The target was a STAS/SEC14 domain-containing protein from Catalimonadaceae, with the sequence: MYRIINSLASAEFNRKLRAVEVNFNGYGESFLYHETMDIAMNIAVIHDSNKWLFIKDSFRDIDSYEFLYFVRKWSKTCSELFDPLSPNSVCQVALLTSPDSHHKLLNEQEWIRRPTSKFSNLNLKVFCDQEEAHAFLGKKIHRELANF

The starting binder was a nanobody (VHH), with the sequence: QVQLVETGGGLVQTGGSLRLSCKASGRILTILVMGWFRQAPGKERDFVAKIIWVVGRTTYADSVKGRFTISRDNASNMVYLLMNNLKPEDTAVYYCAALRPFSGDWNDPESYAYWGQGTQVTVSS

Co-folded model of the target and the binder:
Amino acid sequence: MYRIINSLASAEFNRKLRAVEVNFNGYGESFLYHETMDIAMNIAVIHDSNKWLFIKDSFRDIDSYEFLYFVRKWSKTCSELFDPLSPNSVCQVALLTSPDSHHKLLNEQEWIRRPTSKFSNLNLKVFCDQEEAHAFLGKKIHRELANF
Amino acid sequence: QVQLVETGGGLVQTGGSLRLSCKASGRILTILVMGWFRQAPGKERDFVAKIIWVVGRTTYADSVKGRFTISRDNASNMVYLLMNNLKPEDTAVYYCAALRPFSGDWNDPESYAYWGQGTQVTVSS
């Protein structure tokens, strides 16, 4: 498992969620987004996971629509990697952000989820609550022993 | 930024073998796929073989399947192409290439961001 630290972001595999977790709360030039996601894709391949948690509290350094478009474009590559036999052909993405950014992103989220999108292999949802984001990425059955 | 340097080309008789090597340096962690392509005189650059760098999963062009083997050594940042049972039609300049995520068709040379200088392989009858 690799941990990437540059001025913009860090990435690692979250084993509880079985998701690649990418934190975009630093800053830097736009090329650092591509570097971050290049490395995050390798983490996804190593762990055979097509689930993603993006943490980004503000969009001062990049427009929110441009960021969502970037996420969409990259998800196609990730899903193609898993496609031949995999139930992971649909890319599951939670974007965890601030309440203010969540509100602003509602229209962008709706556009991405439309069935006619070229990115129909992407299931993306925006959250301002961590527990809801985690629930979206994976059912946390309180796994122990369920009543029979 | 990734730099790629090929070695191992040369002249060989039909039925012979060669092993090409490609040393990668720079920001290697940004690379998803390493590949070999070849270009015969007057032809387009064609896919030969590829390997997913971090897990070692391989894919081959139909024309080389069973004869060529791509492999990697992550400790030394090396990718190899072992070419067995060579034929005159294998004569070409062979290129090592590296693909970042967000690329198109992984068999398409236009999808690859980084290229080596190429090494000549000549198979004599």
């Amino acid at each position: 498992m690799y941990r990437i630290i540059n001025s913009l972001a860090s990435a690692e595999f979250n084993r509880k969620l079985r998701a690649v977790e990418v934190n975009f709360n630093g800053y830097g030039e736009s090329f650092l987004y591509h570097e971050t996601m290049d490395i995050a894709m390798n983490i996804a391949v190593i762990h055979d996971s097509n689930k993603w948690l993006f943490i980004k509290d503000s969009f001062r350094d990049i427009d929110s629509y441009e960021f969502l478009y970037f996420v969409r474009k990259w998800s196609k590559t990730c899903s193609e990697l898993f496609d031949p036999l995999s139930p992971n052909s649909v890319c599951q993405v939670a974007l965890l952000t601030s309440p203010d950014s969540h509100h602003k992103l509602l229209n962008e989220q709706e556009w991405i989820r439309r069935p006619t999108s070229k990115f129909s292999n992407l299931n993306l949802k925006v959250f301002c609550d961590q527990e809801e984001a985690h629930a979206f990425l994976g059912k946390k059955i309180h796994r122990e022993l369920a009543n029979f | 930024q990734v730099q790629l340097v090929e070695t191992g080309g040369g002249l060989v008789q039909t039925g012979g073998s060669l092993r090409l090597s490609c040393k990668a340096s720079g920001r290697i962690l940004t690379i998803l796929v390493m590949g070999w392509f070849r270009q015969a005189p007057g032809k387009e650059r064609d896919f030969v073989a590829k390997i997913i760098w971090v897990v070692g999963r391989t894919t081959y062009a139909d024309s080389v399947k069973g004869r060529f083997t791509i492999s990697r050594d992550n400790a030394s940042n090396m990718v190899y192409l072992l070419m067995n049972n060579l034929k005159p039609e294998d004569t070409a300049v062979y290129y090592c290439a590296a693909l970042r995520p967000f690329s198109g068709d992984w068999n398409d040379p236009e999808s690859y961001a980084y290229w080596g200088q190429g090494t000549q392989v000549t198979v004599s009858s």

The site lay on a helical surface of the target. The binder's CDR1 loop met target Glu35, Asp38, Ile39 and Asn42, while CDR2 covered Asn42, Val45 and Ile46. CDR3 paired with target Asp38 and reached a largely hydrophobic patch that included Met37, Met41, Trp74 and Leu81. Residues were numbered sequentially along each chain, not by an antibody scheme. All structures and all verdicts on binding came from computed models of the interface, not from measurement.

The first candidate carried V33F in CDR1, and predicted binding was improved. Neither valine nor phenylalanine made lasting contact with the target, but binder Phe102 gained packing against target Met41 and Thr77. The larger side chain may have acted indirectly, by adjusting how CDR3 sat. This candidate became the incumbent, the design on which further swaps were made and against which they were judged.

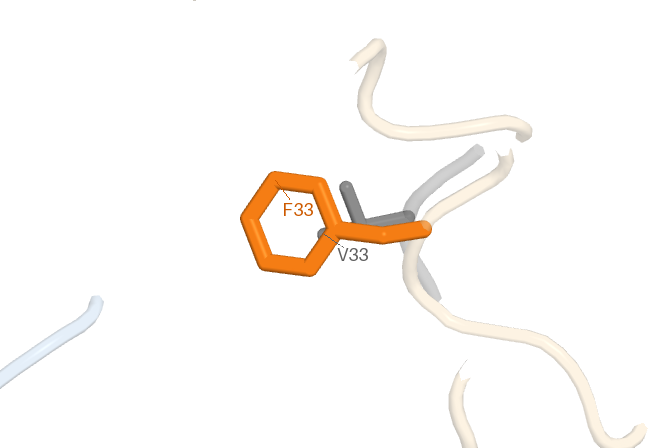
The V33F swap, with the old side chain in gray and the new in orange; target residues, blue in close-ups, are too distant to appear here. Dashes in these pictures mark polar contacts in a single prediction; only those that persist from model to model count as bonds in the text.

With F102V in CDR3, the modelled interaction got much weaker. Binder Phe102 had rested against target Met37, Met41, Trp74 and Thr77, whereas the valine candidate could not be placed reliably on the target. A short, branched side chain probably could not fill the space that the ring had occupied among the methionines and tryptophan.

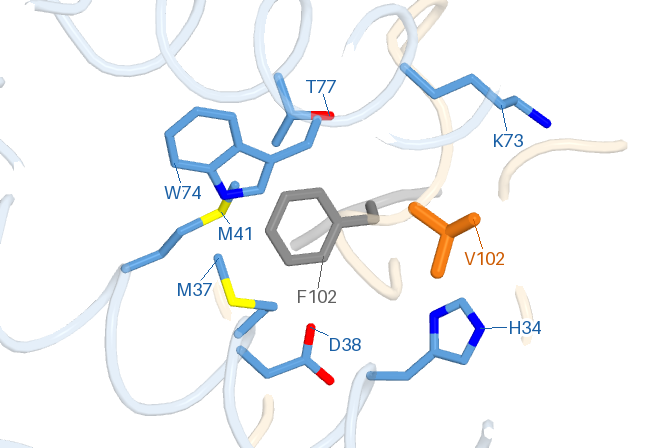
The F102V swap, shown with target residues including Met37, Met41, Trp74 and Thr77.

G104D, also in CDR3, was expected to reduce affinity sharply. Binder Gly104 had no persistent target contact, and the aspartate version gave no dependable binding orientation, so contacts did not explain the loss. The loop may have needed the small size or backbone freedom of glycine.

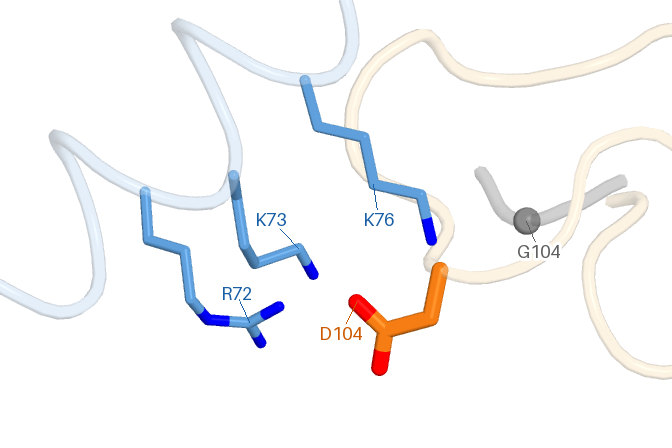
The G104D swap beside target Arg72, Lys73 and Lys76.

Predicted binding was reduced by R27G in CDR1. Binder Arg27 had formed a salt bridge with target Glu35, and glycine offered no contact in its place. Loss of this charge pair was the simplest explanation, although a more flexible loop could also have contributed.

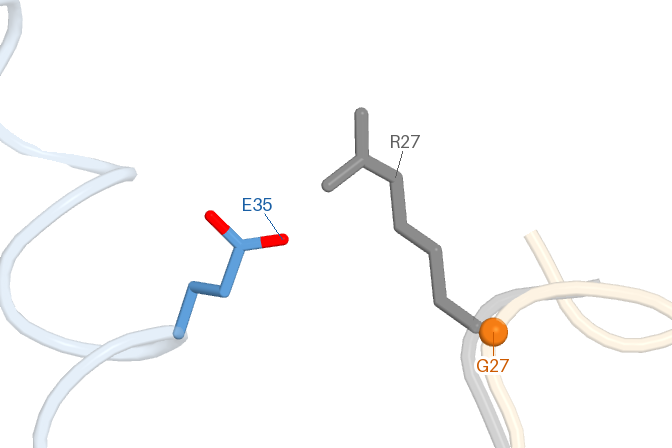
The R27G swap with target Glu35.

The CDR3 swap W106P weakened the modelled interaction. The indole of binder Trp106 had lain against target Glu80 and Leu81, while proline kept no regular contact with the target. The cost probably reflected the removal of a broad packing surface.

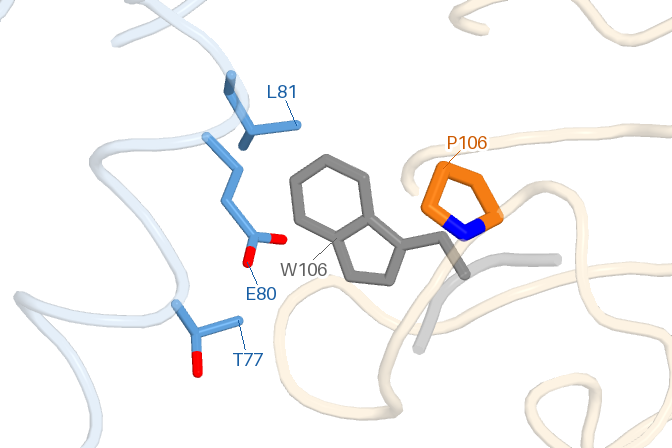
The W106P swap near target Thr77, Glu80 and Leu81.

For R100Y in CDR3, predicted binding was greatly reduced. Binder Arg100 had both packed against target Asp38 and formed a salt bridge with it; tyrosine preserved only the packing. The binder also shifted, its Val54 losing target Asn42 and Ile46, and its Phe102 exchanging target Met41 for His34. The charge pair appeared to help position the whole nanobody, a role that a neutral ring did not fill.

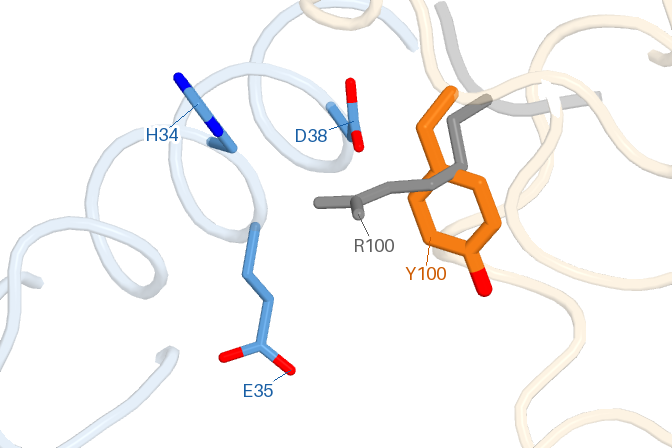
The R100Y swap with target His34, Glu35 and Asp38.

A candidate bearing L32A in CDR1 was expected to have lower affinity. Binder Leu32 had packed against target Leu81, but alanine only grazed target Asn42, and the nanobody settled in a different position. There, binder Phe33 and Ile52 met target Val45, and binder Lys50 paired with target Glu80. These gains apparently did not offset CDR1's other losses: the salt bridge to target Glu35, a backbone hydrogen bond to Asn42 and packing against Asp38.

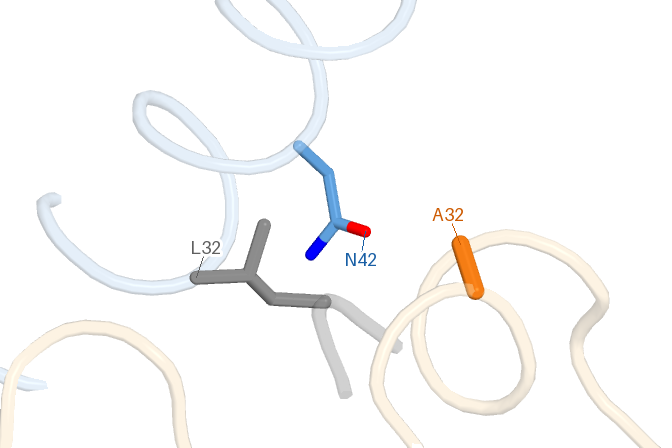
The L32A swap near target Asn42, with the old binder superimposed on the new pose.

F102M reduced predicted binding. Methionine kept the contact with target Trp74 and added packing and a backbone hydrogen bond with Lys73, but gave up the ring's contacts with Met37, Met41 and Thr77. A flexible hydrophobic chain seemed only a partial substitute for the flat phenyl group.

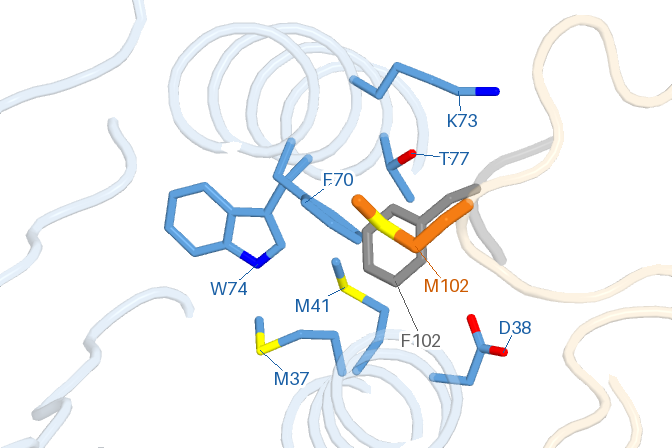
The F102M swap among target residues including Met37, Met41, Lys73, Trp74 and Thr77.

The modelled interaction became far weaker with V54S in CDR2. Binder Val54 had touched target Asn42, Val45 and Ile46, of which serine retained only Ile46. Farther away, binder Leu29 lost target Ile39, and binder Phe102 lost target Met41 and Thr77 while gaining Phe70. A small polar side chain probably suited this mostly aliphatic patch poorly, with effects that spread to the other loops.

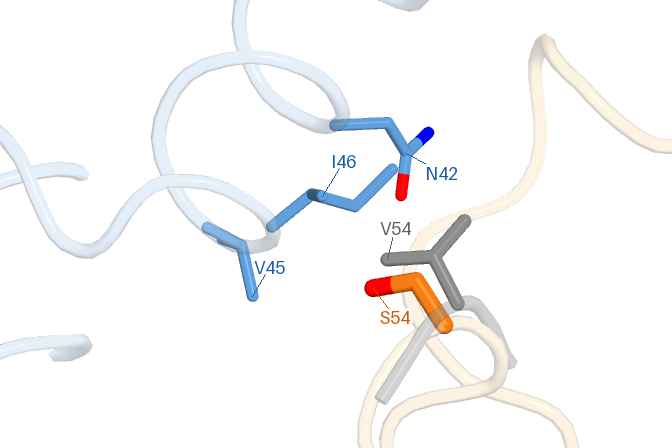
The V54S swap facing target Asn42, Val45 and Ile46.

L99V in CDR3 was expected to enhance affinity. Neither side chain engaged the target consistently, but binder Trp106 gained packing against target Thr77. The smaller, beta-branched valine may have let the loop settle more favorably. The swap was kept, and V33F+L99V became the incumbent.

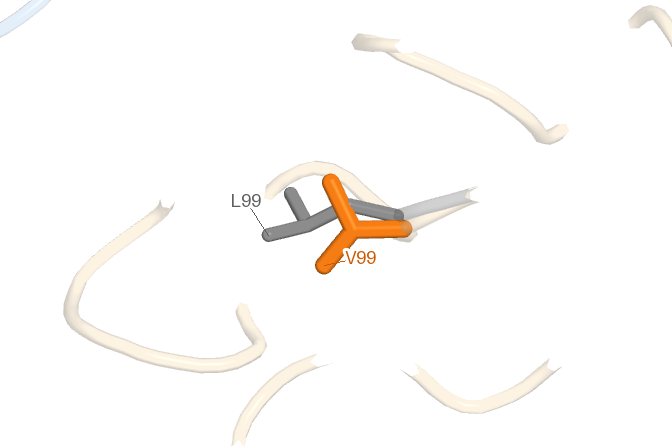
The L99V swap, with no target residue near enough to be drawn.

Against this incumbent, F102W greatly reduced predicted binding. Binder Phe102 had packed against target Met37, Met41, Trp74 and Thr77, and by now also made a backbone hydrogen bond to Lys73. With tryptophan, no trustworthy arrangement of the complex emerged. Aromatic character alone was apparently insufficient, and the indole may have been too large for the space.

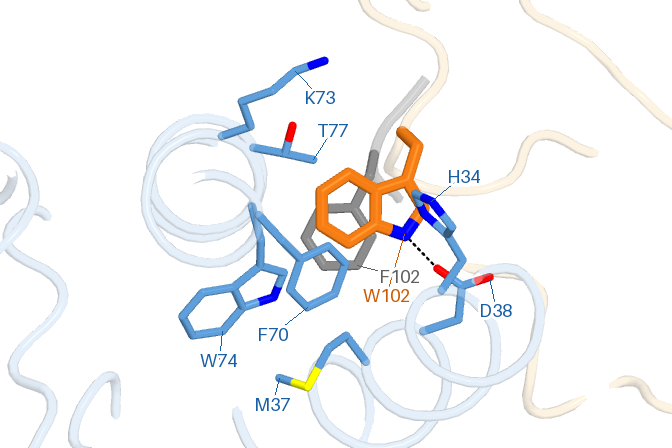
The F102W swap, shown with target residues including Met37, Phe70, Lys73 and Trp74.

Predicted binding was essentially unchanged by T30I in CDR1. Isoleucine lay against target Asp38 and Ile39 just as binder Thr30 had, which suggested that the hydroxyl was dispensable when the beta-branched shape remained. The incumbent kept its threonine.

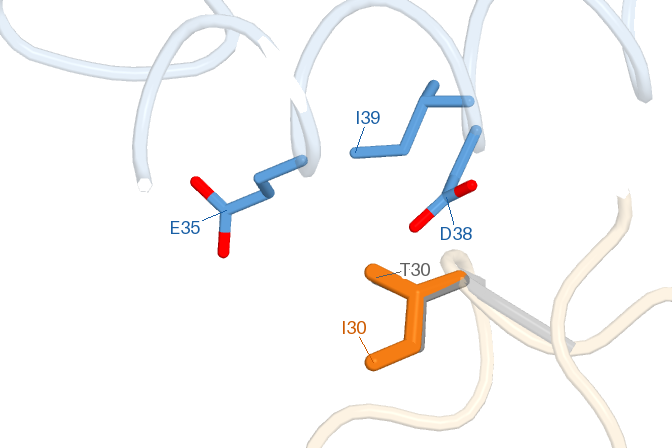
The T30I swap beside target Glu35, Asp38 and Ile39.

W106R made the modelled interaction much weaker. Arginine formed a salt bridge with target Glu80, but the tryptophan's packing against Thr77, Glu80 and Leu81 disappeared, as did the backbone hydrogen bond from binder Phe102 to target Lys73. Binder Phe33 did gain contact with target Leu81. Together with the proline result, this suggested that broad packing mattered at position 106 and that a charge pair could not replace it.

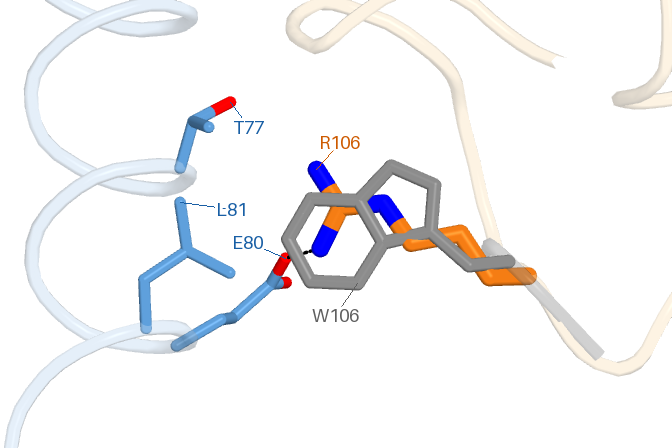
The W106R swap with target Thr77, Glu80 and Leu81.

The swap T30L was expected to reduce affinity. Leucine retained target Ile39 but touched Glu35 instead of Asp38, and binder Leu29 lost its own contact with Ile39. Binder Phe102 gave up target Met41 and the Lys73 hydrogen bond while gaining His34 and Phe70, and binder Phe33 picked up target Leu81. Because isoleucine had been tolerated, the likely cause was where the side chain branched, rather than its size or hydrophobicity.

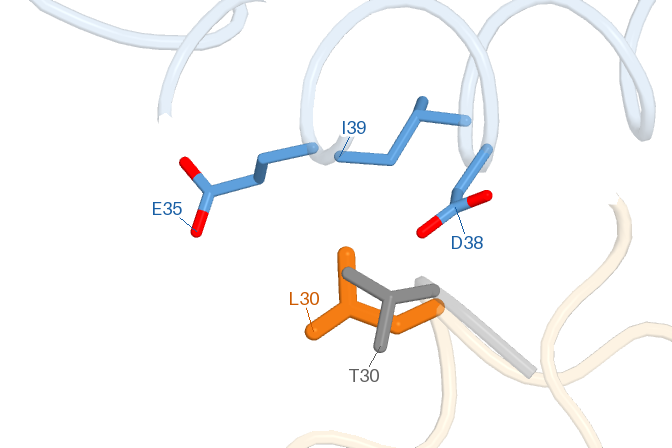
The T30L swap beside target Glu35, Asp38 and Ile39.

With F102I, predicted binding fell steeply. Isoleucine still reached target Met37 and Trp74 and also packed against Phe70 and Lys73, but it lost Met41, Thr77 and the backbone hydrogen bond. In CDR1, binder Leu29 and Thr30 lost packing against target Ile39 and Asp38, respectively. As with valine, a branched aliphatic group seemed unable to reproduce the fit of the ring.

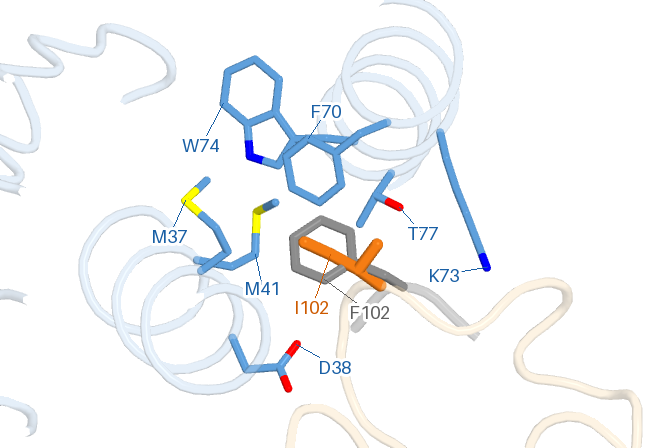
The F102I swap among target residues including Met37, Met41, Phe70, Lys73 and Trp74.

The best design overall was V33F+L99V. Its predicted binding was greatly improved over the start, and its interface was modelled with moderate confidence. Its sequence was: QVQLVETGGGLVQTGGSLRLSCKASGRILTILFMGWFRQAPGKERDFVAKIIWVVGRTTYADSVKGRFTISRDNASNMVYLLMNNLKPEDTAVYYCAAVRPFSGDWNDPESYAYWGQGTQVTVSS

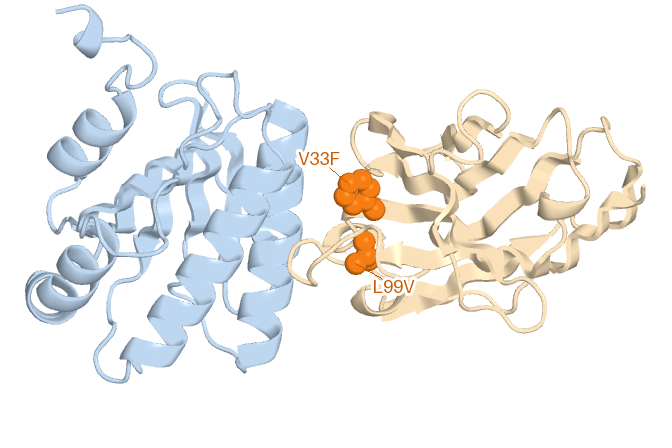
The whole final complex, with the target in pale blue, the binder in pale orange and the V33F+L99V side chains as orange spheres.

For this target, the predictions favored a binder that combined closely fitted hydrophobic groups with two arginines, Arg27 for target Glu35 and Arg100 for target Asp38. In CDR3 they favored phenylalanine at 102, against target Met37, Met41, Trp74 and Thr77, along with tryptophan at 106, against target Thr77, Glu80 and Leu81, and glycine at 104. In CDR2, nonpolar Val54 suited target Val45 and Ile46. CDR1 did best with Leu32 reaching target Leu81 and a beta-branched threonine or isoleucine at 30, while the backbones of binder Leu29 and Ile31 hydrogen-bonded to target Asn42.

The predictions argued against removing either arginine, putting an aliphatic or larger side chain at 102, shortening Leu32, placing proline at 106, or introducing polarity or charge at 54, 104 or 106. Both predicted gains came from binder residues without lasting target contact, Phe33 and Val99, so the favored approach was to preserve the contacting side chains and vary the nearby positions that may support them.